# Editing a minibinder against a UPF0147 family protein

The target is a UPF0147 family protein from a Candidatus Woesearchaeota archaeon.

Target sequence: MVGKKQVDQVIEFLSDLKEESGVPKNVKSKIQEIINSLHDRSDISIKINKALTNLEEIADDANMQSYTRTQIWNVISLLEKLAC

Starting binder: SRAERIRAARRRLKKDIRAFRRIRQNIPRGKWGSPVPPVRRAFRESLAALAAAGPNPELDAMFRTLEVLYEELTQ

In silico complex, binder last:
């Protein structure tokens, strides 16, 4: 069951990831947009599915470190569990 | 080469993640079981591609996403 606590954990993870060294400026901006959308008052399933779509687009960006891409997929996996 | 195998595994995992998500969206929750045989075959092929690529943290993380979708579609 999806709750505010689990979404807050994802937001915290994304906030930390955004500030990691070597993260390109465009990726930082996209991560911030996802964080903002997760704070939105929209239905939680809508927010999660929008975040999944946006995160997958970021994961396709060739201009990022392997570590960053790995962490993006870890977030995707977590959100996929919440969307169940 | 190892690099080629990693790229091939990445492409296959991404393709299967998208396909499983699409199947989930098109099958109403709780009405039918998933189309289990083609989903199982695809999952096996992604696992084989992952194994051929060798240890890779990104591929492992992608595979975890596929596993979540697989469990949902096959249970």
């Amino acid at each position: 069951m999806v709750g505010k606590k689990q979404v807050d954990q994802v937001i915290e993870f994304l906030s930390d990831l955004k500030e990691e060294s070597g993260v390109p400026k465009n990726v930082k901006s996209k991560i911030q947009e996802i964080i903002n959308s997760l704070h939105d008052r929209s239905d939680i399933s809508i927010k999660i599915n929008k975040a999944l779509t946006n995160l997958e687009e970021i994961a396709d960006d060739a201009n990022m470190q392997s570590y960053t891409r790995t962490q993006i997929w870890n977030v995707i996996s977590l959100l996929e569990k919440l969307a169940c | 080469s190892r690099a080629e195998r990693i790229r091939a595994a990445r492409r296959r995992l991404k393709k299967d993640i998208r396909a499983f998500r699409r199947i989930r969206q098109n099958i109403p929750r709780g009405k039918w079981g998933s189309p289990v045989p083609p989903v199982r075959r695809a999952f096996r092929e992604s696992l084989a591609a992952l194994a051929a690529a060798g240890p890779n943290p990104e591929l492992d993380a992608m595979f975890r996403t596929l596993e979540v979708l697989y469990e949902e579609l096959t249970q």

All structures and binding effects described here were predicted by a model, so experiments might show something different.

## Design 1: R24I

R24, on the binder's first helix, formed a salt bridge with target E80. With isoleucine in its place, predicted binding was about the same. I24 made no lasting contact with the target, which suggests that this bridge contributed little. The starting design remained the baseline.

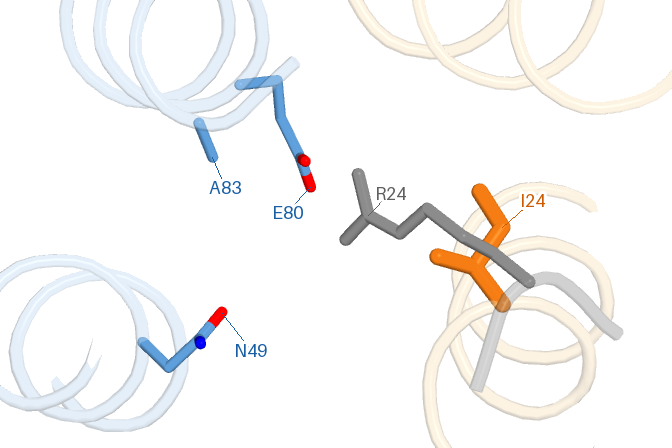
R24I near target N49, E80 and A83, with the old side chain in gray, the new one in orange and target residues in blue. The close-ups each come from a single predicted structure, whose polar contacts are dashed; the text follows the consensus of the predictions, so the two can differ.

## Design 2: R21E/T65I

R21, also on helix 1, formed salt bridges with target E56 and E80. T65, on helix 3, lay against target W73 and I76 and hydrogen-bonded to the backbone of S77. The calculation strongly disfavored the pair of edits, and the binder could not be placed reliably. A glutamate facing two target glutamates would plausibly be repelled, but the effect of T65I could not be separated out.

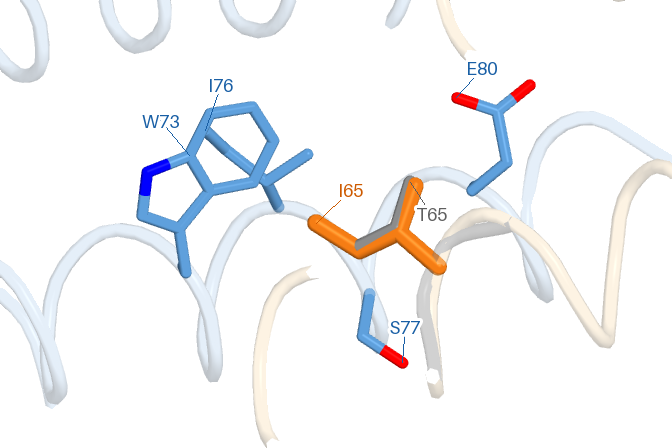
T65I, laid onto the baseline's pose, with target W73, I76, S77 and E80.

## Design 3: T65V

This edit swapped the hydroxyl of T65, the residue beside target W73, I76 and S77, for a methyl group. Predicted binding was much stronger. V65 rested against I76 and S77, without the hydrogen bond or the W73 contact. Valine has nearly the shape of threonine, so the likely lesson is that this spot suits a nonpolar group: a hydrogen bond does not always repay the cost of taking a hydroxyl out of water. T65V entered the baseline.

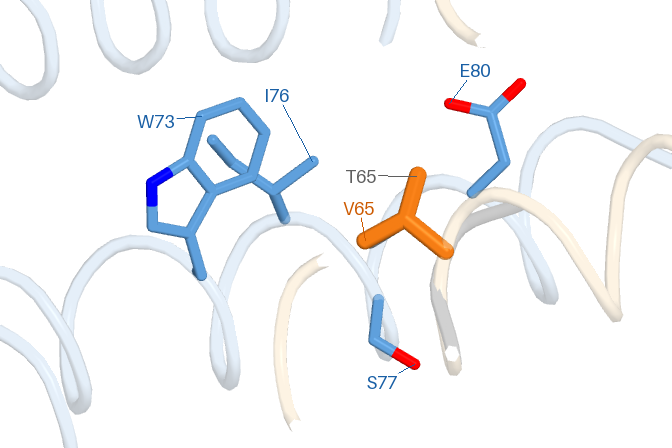
T65V with target W73, I76, S77 and E80.

## Design 4: R21H

Histidine replaced the arginine that bridged target E56 and E80. The edit was disfavored by the calculation and was not kept. H21 still reached both glutamates, but through hydrogen bonds instead of salt bridges. Histidine is shorter and mostly uncharged at neutral pH, so it probably complemented this acidic patch less well.

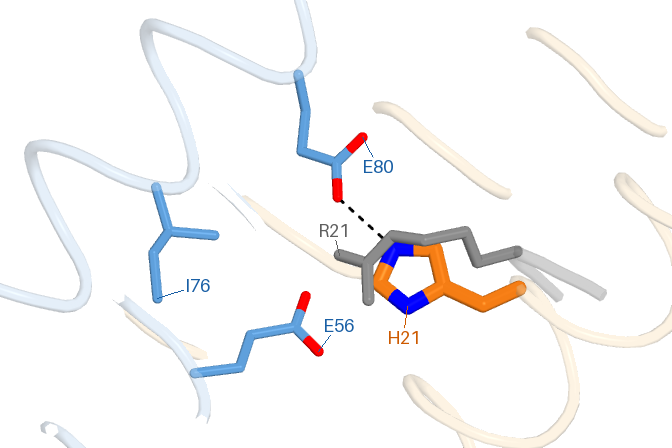
R21H with target E56, I76 and E80.

## Design 5: R21N/A61N

Asparagine replaced both R21, the partner of target E56 and E80, and A61 on helix 3, which had touched target W73 in the starting design. Predicted binding was far weaker, and no trustworthy arrangement of the complex emerged. Losing the charge at 21 may have been enough, though a larger, polar residue beside the tryptophan could also have hurt.

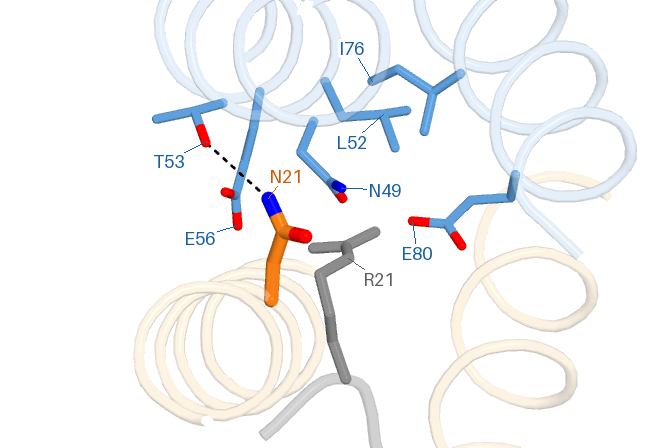
R21N with target N49, L52, T53, E56, I76 and E80.

## Design 6: R10S

R10, on helix 1, sat near another positive charge, target R69. Changing it to serine left predicted binding essentially unchanged. S10 had no persistent partner, while binder K14 came into contact with target W73. Any repulsion between the arginines was apparently mild, and the baseline kept R10.

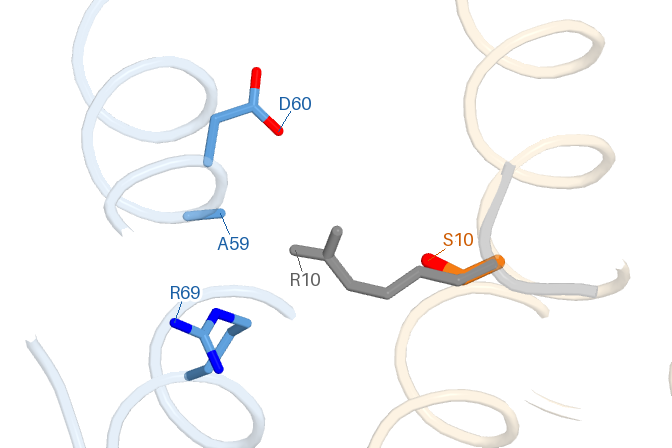
R10S with target A59, D60 and R69.

## Design 7: E58Q

E58, on helix 3, lay against target R69 and W73, formed a salt bridge with R69 and made a backbone hydrogen bond to T70. Glutamine here gave weaker predicted binding. Q58 preserved all of this except the salt bridge, and binder V65 picked up a contact with W73. Because the two side chains are so alike in shape, the negative charge was probably what mattered. E58 stayed.

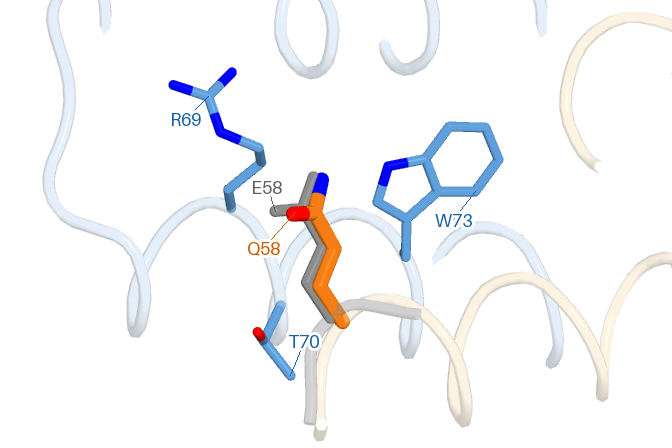
E58Q with target R69, T70 and W73.

## Design 8: R10E/R21L

These edits reversed the charge of R10, near target R69, and put leucine in place of R21, between target E56 and E80. The result was heavily disfavored by the calculation, which found no dependable binding position. E10 might in principle attract R69, but any such gain did not rescue the design. Loss of the R21 salt bridges was the likelier cause, although neither edit was tested alone.

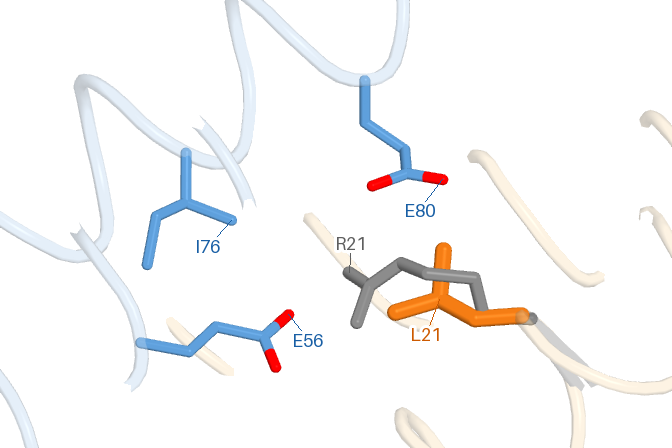
R21L, laid onto the baseline's pose, with target E56, I76 and E80.

## Design 9: R21I

Here the arginine paired with target E56 and E80 became isoleucine, with no other edit. Predicted binding was much weaker. I21 only grazed the glutamates, and binder L69 lost its contact with E80. Histidine, which could still hydrogen-bond, had cost less. The series suggests that this site prefers a long, positive side chain, accepts histidine at a price and is poorly served by a hydrocarbon.

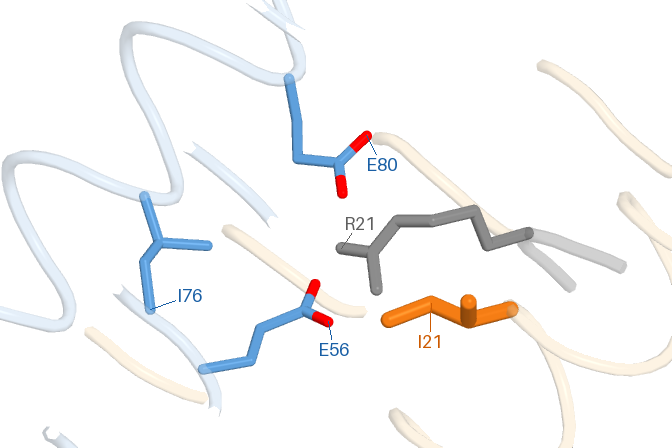
R21I with target E56, I76 and E80.

## Design 10: P57K

P57, on helix 3, only brushed target T70. The calculation neither favored nor disfavored lysine there. K57 was just as loosely associated with T70, and binder K14 gained a contact with target W73. Position 57 appeared too peripheral to matter much, and the edit was not carried forward.

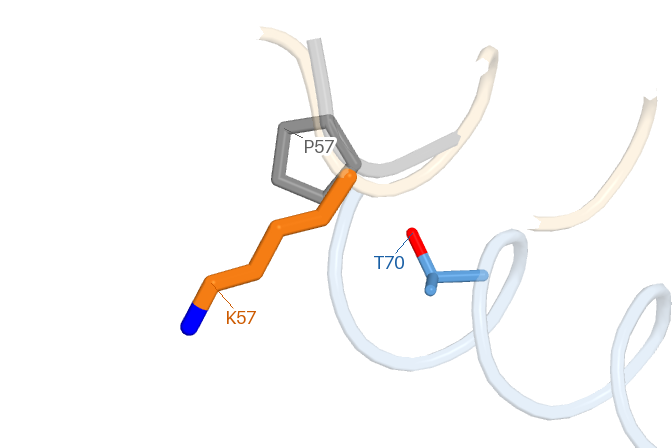
P57K with target T70.

## Design 11: R10Y/R18L

Two arginines on helix 1 were replaced: R10, near target R69, and R18, which formed a salt bridge with target D60. Predicted binding became far weaker. Y10 made only glancing contact with target A59 and W73, as did L18 with target E56. Since position 10 had tolerated serine, removing a positive charge from beside D60 is a reasonable suspect, but the bulky tyrosine could have contributed too.

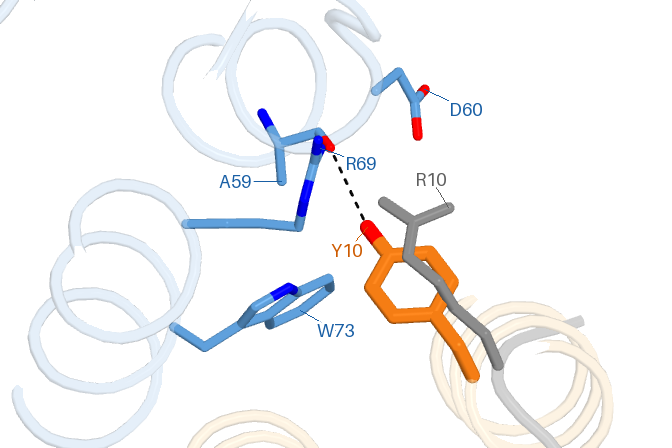
R10Y with target A59, D60, R69 and W73.

## Design 12: R64K/L69I

On helix 3, R64 hydrogen-bonded to target N74, and L69 leaned against target E80. These conservative swaps made no clear difference to predicted binding, so the baseline stood. K64 lost the hydrogen bond and merely skimmed target S77, I69 maintained the E80 contact, and binder E72 lost touch with target C84. Unless opposing effects canceled, neither lost interaction was worth much.

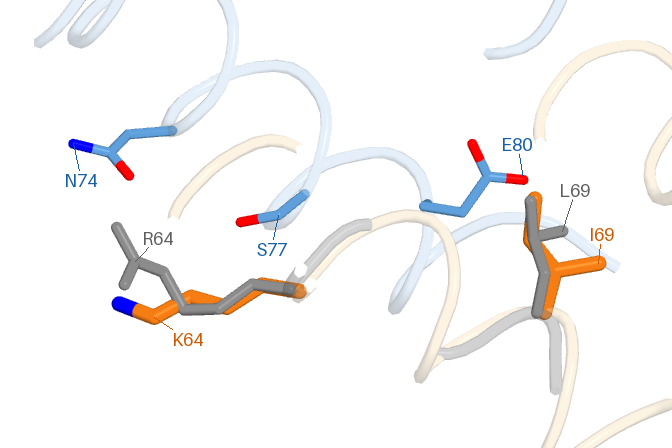
R64K and L69I with target N74, S77 and E80.

## Design 13: M62R

M62, on helix 3, rested against target W73. Arginine at this position was disfavored by the calculation. R62 still met the tryptophan, and binder V65 now did too, but the salt bridge from binder E58 to target R69 disappeared. The added positive charge may have disturbed that pair, echoing the cost of E58Q. M62 was retained.

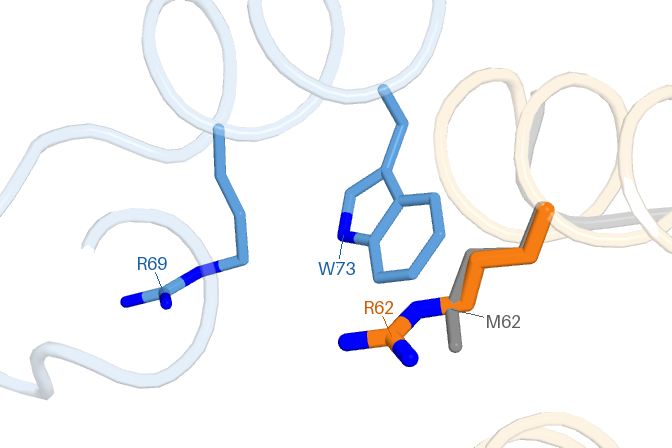
M62R with target R69 and W73.

## Design 14: V65S/V68I

V65 lay against target I76 and S77, and V68, one turn along helix 3, against target E80 and K81. Together the edits gave weaker predicted binding and were not adopted. S65 kept the S77 contact and hydrogen-bonded to E80 but no longer reached I76, while I68 added a contact with S77. Binder R18 also gained a salt bridge to target E56, and R21 touched target L52. Given the T65V result, a hydroxyl at 65 was the likely liability.

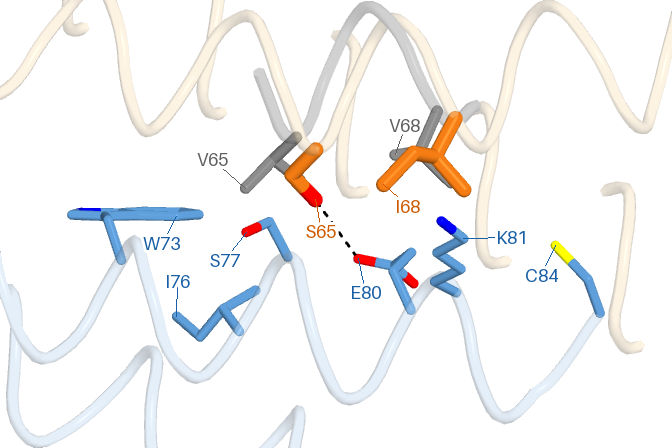
V68I and V65S with target W73, I76, S77, E80, K81 and C84.

## Design 15: V68I

V68, beside target E80 and K81, became isoleucine while V65 was left in place. The calculation favored this edit, and it joined the baseline. I68 spanned S77, E80 and K81, its extra carbon probably filling space that valine left open. Binder V65 also reached E80, and R18 formed a salt bridge with target E56.

This comparison pinned the previous design's loss on V65S. A helpful edit can be hidden by a harmful companion.

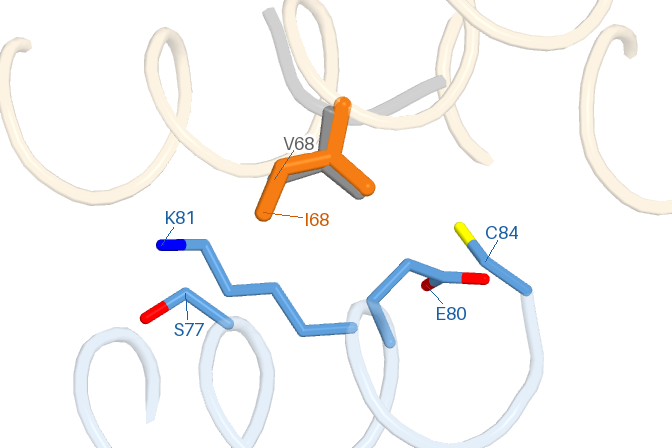
V68I with target S77, E80, K81 and C84.

## Design 16: K14Y/E72D

K14, on helix 1, lay against target D60 and formed a salt bridge with it, while binder E72 touched target C84. Predicted binding was stronger with the two edits, and both entered the baseline. Y14 contacted D60 and W73 and hydrogen-bonded to the backbone of target E56. D72 still touched C84, and binder R21 settled against target E80.

The gain came even though binder R18 lost its salt bridges to E56 and D60, and binder Q25 lost a hydrogen bond to target N49. Tyrosine's combination of a broad ring and a hydroxyl is a plausible explanation, but its contribution was not separated from that of E72D.

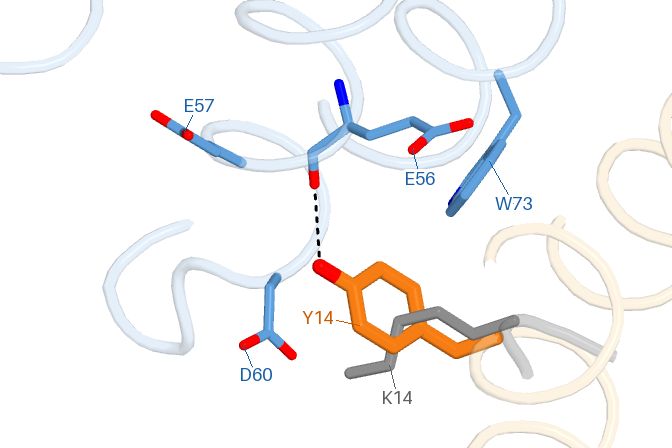
K14Y with target E56, E57, D60 and W73.

## Design 17: M62L/L69T

Leucine replaced M62, next to target W73, and threonine replaced L69, next to target E80. The calculation strongly disfavored this design and could not settle on a bound structure, leaving no contacts to explain the result. Branched leucine may fit the tryptophan less well than flexible methionine, or the smaller, more polar threonine may have loosened the packing. The baseline was unchanged.

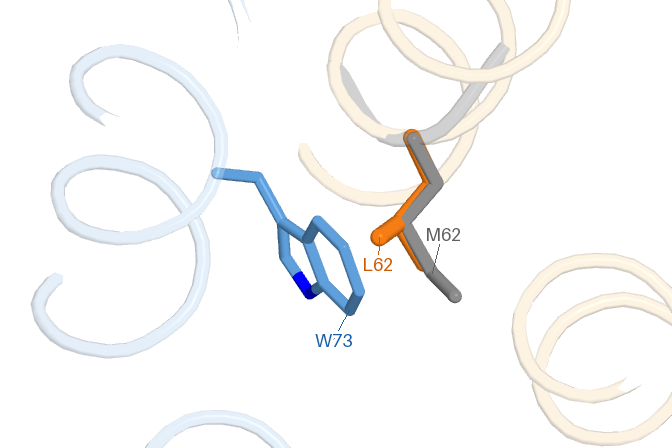
M62L, laid onto the baseline's pose, with target W73.

## The final design

The best design overall was design 16, carrying K14Y/T65V/V68I/E72D. Its predicted binding was much stronger than that of the starting binder, and its interface was modelled with confidence.

Final binder: SRAERIRAARRRLYKDIRAFRRIRQNIPRGKWGSPVPPVRRAFRESLAALAAAGPNPELDAMFRVLEILYEDLTQ

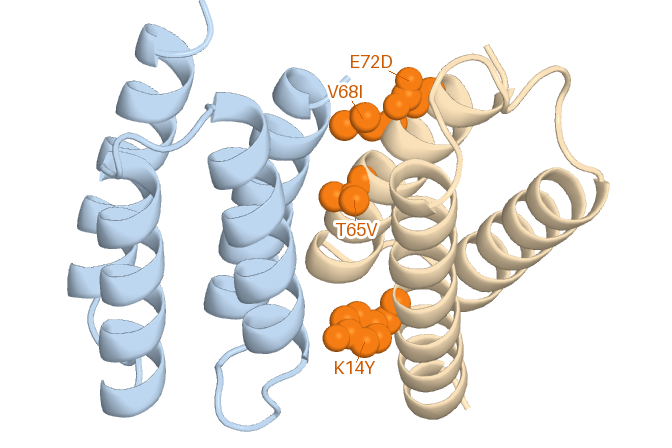
The final complex, with the target in pale blue, the binder in pale orange and side chains that differ from the start as orange spheres.

## What this target wants from a binder

The predictions favor a mainly nonpolar center flanked by matched charges. On binder helix 3, they favor valine at 65, against target I76 and S77, and isoleucine at 68, against target S77, E80 and K81. Target W73 was best served by binder M62, with I17 and Y14 alongside, although I17 was never varied and Y14 was favored only in combination with D72.

Among the charges, the predictions favor arginine at binder position 21, facing target E56 and E80, and glutamate at 58, facing target R69. Other polar contacts seemed more dispensable: R24I, R10S, P57K and R64K/L69I each changed predicted binding little.

The changes to avoid, by these calculations, are removing the charge at 21 or 58, putting serine or threonine at 65, and placing arginine at 62. The pairs R10Y/R18L and M62L/L69T were also strongly disfavored, though which edit did the damage in each remained unresolved.